Target, a HAD-IA family hydrolase from Gammaproteobacteria: MNIDFSNIDGVIFDLDGTLVASELNFSVIKSHLGCPAEGDILVHIDSLADKQLQQQAHQYILDQELADAQNAAWLETGKWLVETVADRQLPMAIVTRNSIAATRLKISNNSIPIDLVVTREDAPPKPNPSALLSVARRWNIPPARCLYVGDFIYDQQAAQRAGMQFLMV

Starting design, a 73-residue minibinder: DKKLLELRKKFIRSWFGESASDEQIEEIAKEESFEEYLEALKKFAKENKFSDEEIKSLIETAEVQYEFYEKEQ

A model of the two together, with the target as the first chain:
Amino acid sequence: MNIDFSNIDGVIFDLDGTLVASELNFSVIKSHLGCPAEGDILVHIDSLADKQLQQQAHQYILDQELADAQNAAWLETGKWLVETVADRQLPMAIVTRNSIAATRLKISNNSIPIDLVVTREDAPPKPNPSALLSVARRWNIPPARCLYVGDFIYDQQAAQRAGMQFLMV
Amino acid sequence: DKKLLELRKKFIRSWFGESASDEQIEEIAKEESFEEYLEALKKFAKENKFSDEEIKSLIETAEVQYEFYEKEQ
């Protein structure tokens, strides 16, 4: 894989499906929560009128994420990308729809060398670009010179809205 | 400024997609001041049924991109 870094000053990674494997069964999770097959789980949870049901749904997704995180391991392409970016001494960050608890476990279990992390608790979920923009602002790097690396359409949409470059893996 | 115009058009397309015609994009992107541009974005987002949260994100994103644009001028 040849990536042209000539116009990139910082790289942001999604976590699941990009850096680490995920075995979450979204079909089962959506069914449990009453989310339509084509729906976004987090948007569905936020639409629940009953706050207790909303809290229960968040706890359910957290439990599924923590169980998945126990055995989540590096993806070969993701590891290579992080090593490649690190060799160029470019700043790196993680932006994820995971909870902070699941994120920290996945980072710890794999010794992922990225300290700047934006999780579900920190910003509205993708495709909202706020998390990506917060990283660009912290770095003082124009979004047009940031690369977002992800594996899903919500990643691509968030990058486009933020004005960032995007690599689908 | 032609660079700013193209930046604004790309931004509008990213947020509104097919909901915005080329004519609507051009009209919004050509606003003379940044303040008028933001007001045009808010008005168009309301017409397209954006939630208050979506409008907040849209305006914040436009502000961040303008901040960086000015630093580069």
């Amino acid at each position: 894989m040849n990536i042209d870094f000539s116009n990139i000053d910082g790289v942001i990674f999604d976590l699941d499906g990009t850096l680490v494997a995920s075995e979450l069964n979204f079909s089962v999770i959506k069914s449990h929560l009453g989310c339509p097959a084509e729906g976004d789980i987090l948007v569905h949870i936020d639409s629940l009128a009953d706050k207790q049901l909303q809290q229960q749904a968040h706890q359910y997704i957290l439990d599924q994420e923590l169980a998945d995180a126990q055995n989540a391991a590096w993806l070969e392409t993701g590891k290579w990308l992080v090593e490649t970016v690190a060799d160029r001494q470019l700043p790196m960050a993680i932006v994820t729809r995971n909870s902070i608890a699941a994120t920290r476990l996945k980072i710890s279990n794999n010794s992922i060398p990225i300290d700047l992390v934006v999780t579900r608790e920190d910003a509205p979920p993708k495709p909202n670009p706020s998390a990506l923009l917060s990283v660009a602002r912290r770095w003082n790097i124009p979004p047009a010179r940031c690369l977002y690396v992800g594996d899903f359409i919500y990643d691509q949409q968030a990058a486009q809205r933020a004005g960032m470059q995007f690599l689908m893996v | 400024d032609k660079k700013l115009l193209e930046l604004r058009k790309k931004f509008i397309r990213s947020w509104f997609g097919e909901s915005a015609s080329d004519e609507q994009i051009e009209e919004i992107a050509k606003e003379e001041s940044f303040e008028e541009y933001l007001e045009a974005l808010k008005k168009f987002a309301k017409e397209n049924k954006f939630s208050d949260e979506e409008i907040k994100s849209l305006i914040e994103t436009a502000e961040v991109q303008y901040e960086f644009y000015e630093k580069e001028q």

The site on the target combines helical residues (P129, L133, A136, R137, Q160, R161 and A162) with loop residues (N128, N140 through P143, and G163). The binder meets it with helices 1 and 4. All structures here are computational predictions, and every effect is calculated from the modelled interface rather than measured. Each step makes replacements in the parent, the best design so far, and is compared with it.

## Step 1: S14G/Q65N

Q: The binder's S14, in helix 1, hydrogen-bonds to the backbone of target Q160, and its Q65, in helix 4, to the backbone of target A162. What happens when S14G/Q65N shortens both?

A: Predicted affinity stays about level, and the parent is kept. G14 only grazes target Q160 and R161, while N65 brushes L133, P143 and A162. Both hydrogen bonds disappear, as does one from binder S57 to target N128. These bonds may be worth little, or the replacements may offset each other.

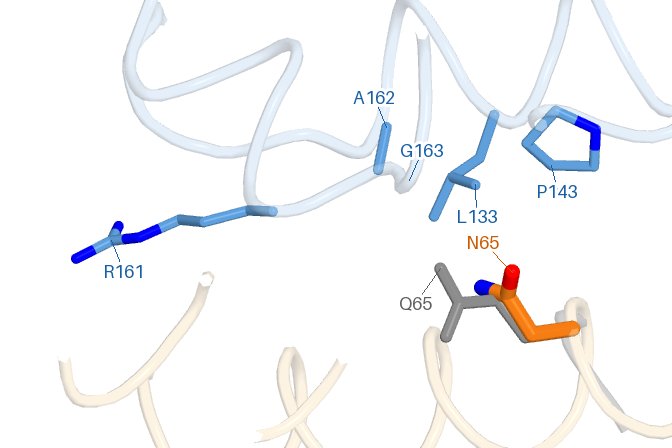
Q65N near target L133, P143 and A162, with the old side chain gray, the new one orange and the target's residues blue. Throughout, dashed lines are the polar contacts of just the one model drawn; the text counts only contacts that most of the models share.

## Step 2: F11W/T61W

Q: Binder F11, in helix 1, has only a glancing contact with target R161, while T61, in helix 4, packs against target L133. How does F11W/T61W fare?

A: The pair is predicted to be very harmful, and no reliable bound arrangement emerges. Tryptophan is far larger than threonine and may not fit against L133, though W11 could also disturb the binder's own packing.

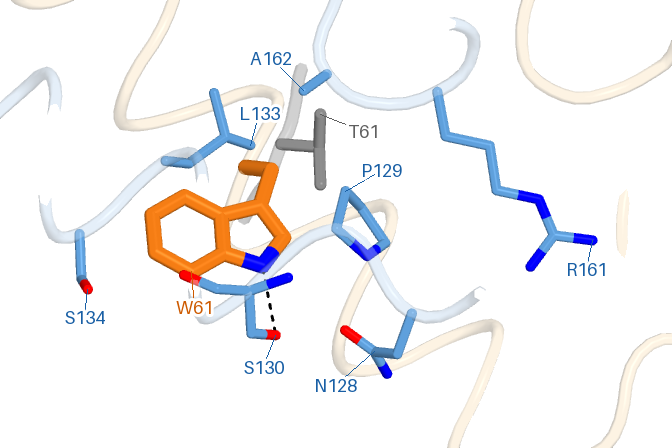
T61W with target P129, S130 and L133.

## Step 3: S14F/E53D

Q: S14F replaces the binder serine bonded to the backbone of target Q160. E53D shortens a helix 4 glutamate that just reaches target P124. What is the effect?

A: Predicted affinity falls steeply, and the binder cannot be placed with confidence. A phenyl ring may crowd Q160 and R161 where a serine fits. Aspartate also favors helices less than glutamate does, so either replacement could contribute.

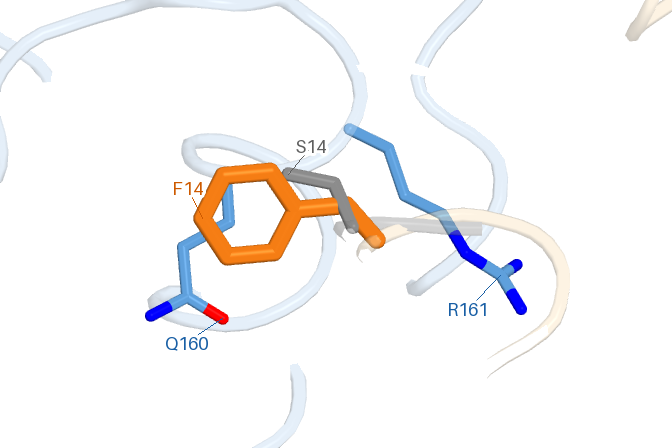
S14F beside target Q160 and R161.

## Step 4: A45G/Q65H

Q: Binder A45, in helix 3, makes no lasting contact with the target, and Q65 hydrogen-bonds to the backbone of target A162. What does A45G/Q65H do?

A: It is predicted to strengthen binding, and this design becomes the parent. H65 keeps the bond to A162, and G45 stays off the interface. Elsewhere, binder E54 gains a salt bridge with target R161, while S57 loses its bond to target N128. Histidine may suit this spot by presenting a hydrogen-bonding group on a compact, rigid ring, but its share cannot be separated from that of G45.

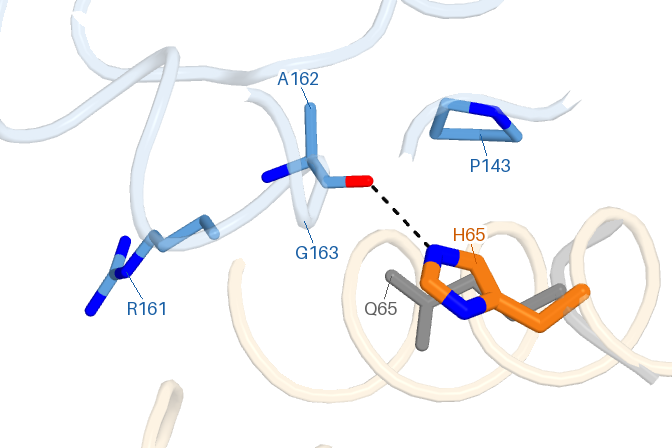
Q65H with target P143, R161, A162 and G163.

## Step 5: E67D/F68R

Q: In helix 4, binder E67 forms a salt bridge with target R137. F68 lies against R137 and the target loop of N140, I141, P142 and P143. How does predicted affinity respond to E67D/F68R?

A: It drops sharply, leaving no dependable model of the complex. The prolines and isoleucine offer nonpolar surface suited to a phenyl ring, whereas arginine would bring positive charge close to R137. The shorter D67 may also struggle to reach its partner.

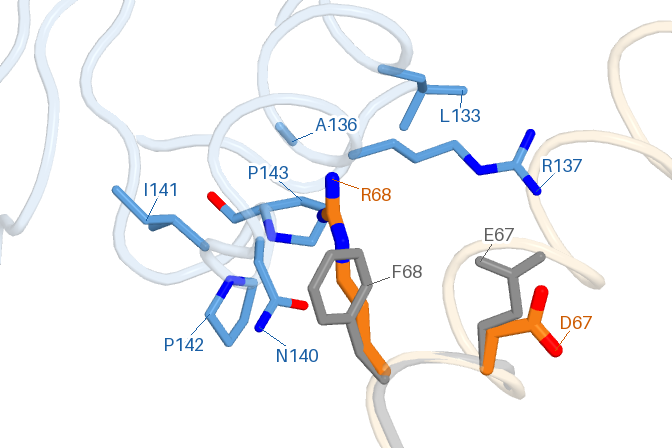
F68R and E67D laid onto the parent's pose, near target R137 and the loop from N140 to P143.

## Step 6: E54D/E67Q

Q: Two glutamates in the binder's helix 4 pair with target arginines, E54 with R161 and E67 with R137. What follows when E54D/E67Q shortens one and neutralizes the other?

A: The change is predicted to weaken binding. D54 still bridges to R161, but Q67 makes only faint contact with R137. The lost charge pair is the likelier cause, since glutamine has the reach of glutamate without its charge, though D54 may carry a cost too.

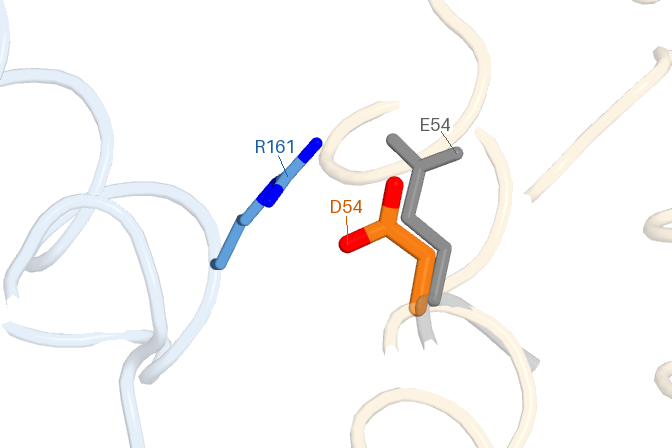
E54D beside target R161.

## Step 7: S57G/H65Y

Q: Binder S57, in helix 4, now only skims target N128 and P129, and H65 bonds to the backbone of target A162. What comes of S57G/H65Y?

A: A large fall in predicted affinity follows. Y65 rests against A162 and G163 without the hydrogen bond, and G57 has no persistent target contact. A new bond from binder E60 to target S130 does not make up the difference. Tyrosine's hydroxyl probably sits too far out to stand in for histidine's nitrogen, and glycine may loosen the helix.

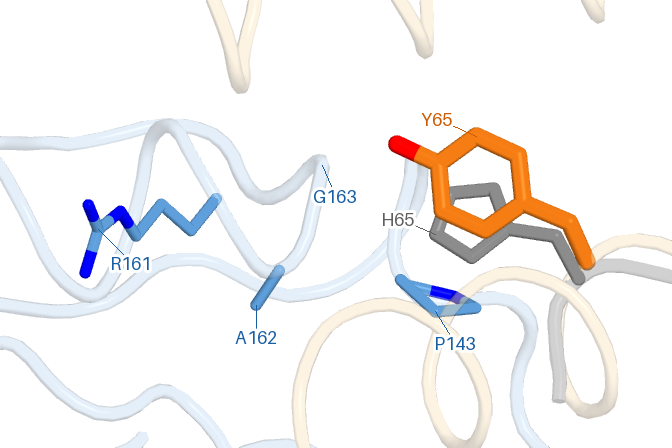
H65Y with target P143, A162 and G163.

## Step 8: E67M/F68M

Q: Binder E67 pairs with target R137, and F68 covers R137 and the adjoining loop. What if E67M/F68M puts methionine at both positions?

A: This is predicted to weaken binding greatly, and the binder's placement becomes uncertain. Methionine is nonpolar, but it offers neither a negative charge for R137 nor a flat face for the prolines. Hydrophobic character alone seems insufficient for this pair of positions.

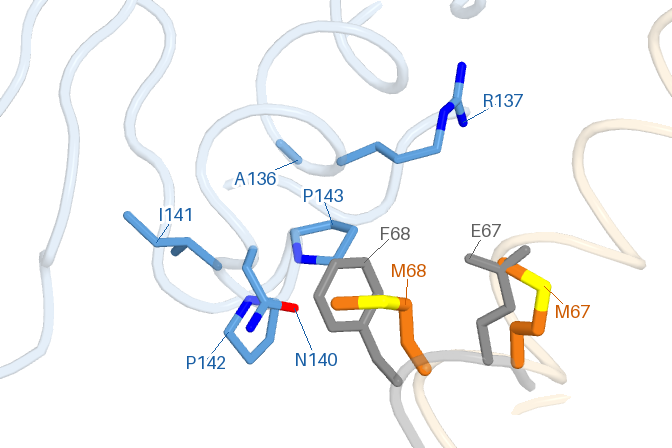
F68M and E67M near target R137, N140, I141, P142 and P143.

## Step 9: S14R/H65R

Q: In the parent, binder S14 packs against target Q160, and H65 bonds to the backbone of target A162. How does S14R/H65R compare?

A: Predicted affinity falls a long way. Yet R14 still lies against Q160 and R65 still bonds to A162, so the contacts do not explain the loss. Possibly two long, positive side chains are unwelcome near target R161.

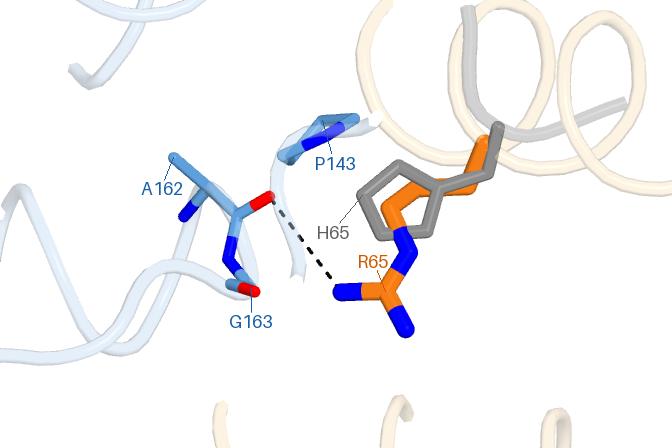
H65R with target P143, A162 and G163.

## Step 10: W15S/E67M

Q: Binder W15, in helix 1, packs against target P129 and R161 and hydrogen-bonds to the R161 backbone. E67 bridges to target R137. What does W15S/E67M do?

A: These replacements are predicted to be highly harmful. S15 loses steady contact with the target and M67 merely grazes R137, although binder E60 picks up a bond to target S130. Tryptophan supplies both a broad surface and a hydrogen-bond donor, and serine is probably too short to reach the same partners. The lost salt bridge may add to the damage.

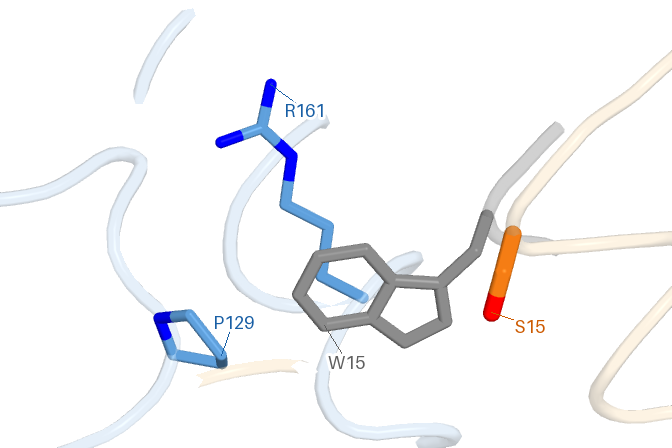
W15S near target P129 and R161.

## Step 11: W15D/H65L

Q: Binder W15 sits against target P129 and R161 and bonds to the R161 backbone, while H65 bonds to the backbone of target A162. What is the outcome of W15D/H65L?

A: Predicted affinity plunges, and no trustworthy complex is found. Aspartate might in principle pair with R161, but it lacks tryptophan's packing surface. Neither new side chain can donate a hydrogen bond to a backbone carbonyl, so two neighboring attachments are probably lost together.

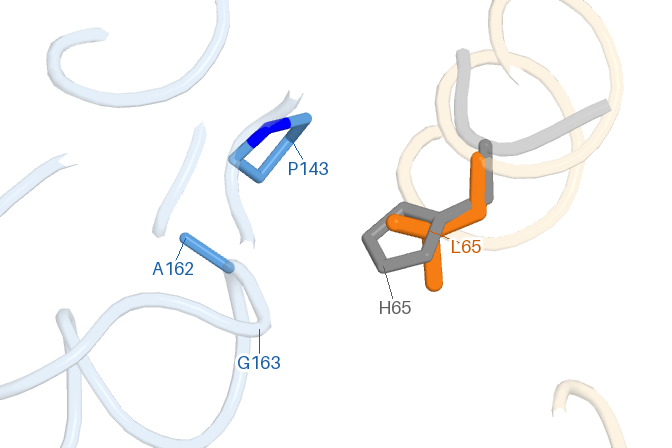
H65L with target P143, A162 and G163.

## Step 12: H65W/F68R

Q: H65W replaces the binder histidine bonded to target A162, and F68R replaces the ring covering target R137 and N140 through P143. How does the pair fare?

A: It is predicted to weaken binding severely, with no convincing bound position. Tryptophan can donate a hydrogen bond but may be too bulky here. F68R also appears in step 5, with a similar result, which casts suspicion on arginine without isolating it.

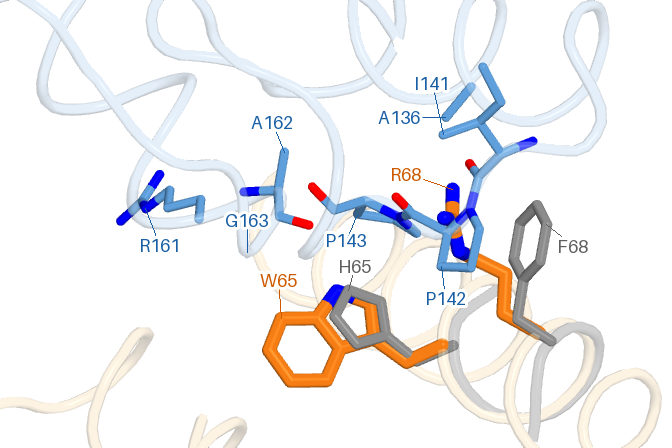
F68R and H65W laid onto the parent's pose, near target I141, P142, P143 and A162.

## Step 13: S14G/E72A

Q: Binder S14 rests against target Q160, while E72, near the end of helix 4, has no regular target contact. What results from S14G/E72A?

A: Predicted affinity rises, and this design becomes the parent. G14 touches Q160 and R161 only lightly and A72 remains out of contact, so no new interaction accounts for the gain. Glycine may let helix 1 settle more comfortably, or alanine may steady helix 4. S14G brings no net gain alongside Q65N in step 1, so the credit remains open.

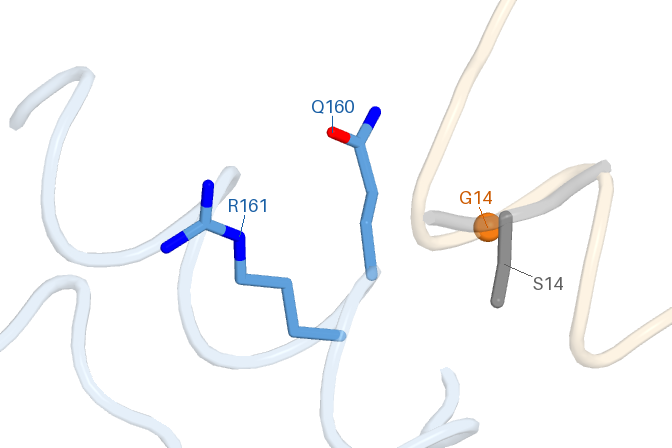
S14G beside target Q160 and R161.

## Step 14: I25V/E63D

Q: Neither binder I25, in helix 2, nor E63, in helix 4, touches the target consistently. What does I25V/E63D do?

A: The pair is predicted to be harmless but brings no clear gain, so the parent stays. Neither new residue engages the target. Each loses one carbon while keeping its chemical character, which the binder apparently tolerates.

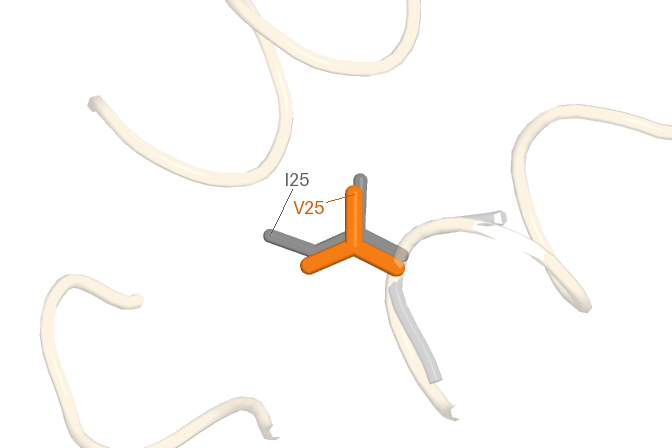
I25V, with no target residue close enough to be drawn.

## Step 15: I25V/L38K

Q: Binder I25 and L38, the latter in helix 3, both lack steady target contacts. What happens with I25V/L38K, which adds a positive charge?

A: Predicted affinity is essentially unchanged, and the parent is retained. V25 and K38 also stay off the interface, which probably explains why the added charge matters so little.

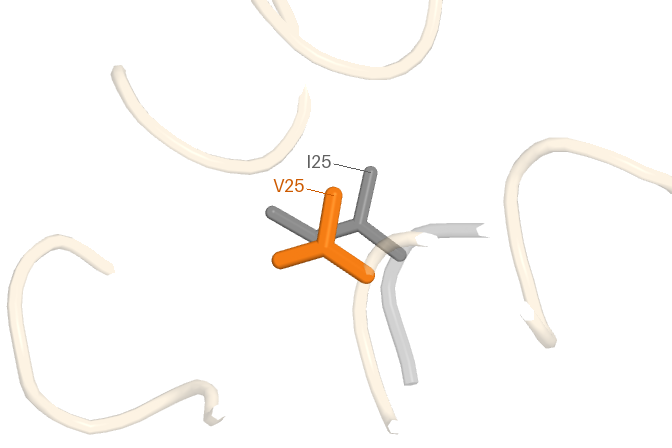
I25V, with no target residue near enough to appear.

## What the target wants

The best design comes from step 13. It carries S14G/A45G/Q65H/E72A and is predicted to bind far more strongly than the starting design, with a confidently modelled interface.

Final design: DKKLLELRKKFIRGWFGESASDEQIEEIAKEESFEEYLEALKKFGKENKFSDEEIKSLIETAEVHYEFYEKAQ

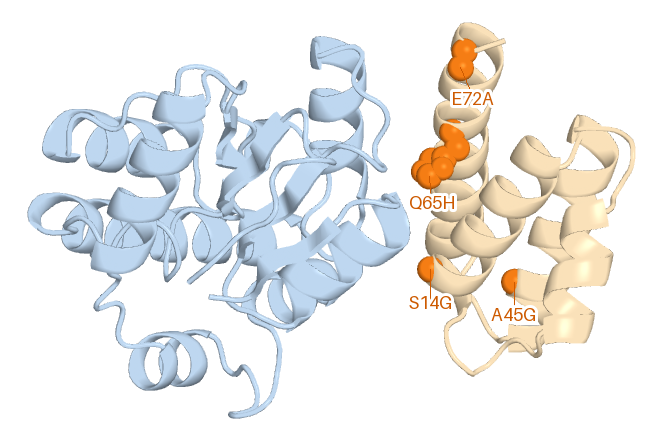
The whole final complex, with the target pale blue, the binder pale orange and the side chains that differ from the start as orange spheres.

Because replacements come in pairs, the preferences at single positions are inferences. The predictions favor two aromatic anchors on the binder: W15, against target P129 and R161 with a bond to the R161 backbone, and F68, over target R137 and the loop from N140 to P143. They also favor acidic partners for the target's arginines, E54 for R161 and E67 for R137.

At binder position 65 they favor a compact hydrogen-bond donor, with histidine in the final design bonding to target A162 and packing against P143. Position 14 does best when small. Binder T61 against target L133, V64 against R137 and K71 bonded to N140 complete the interface, though the last two are never varied.

The predictions argue against designs that replace either aromatic anchor, remove the charge at 67, put bulky residues at 14 or 61, or put tyrosine, tryptophan, arginine or leucine at 65.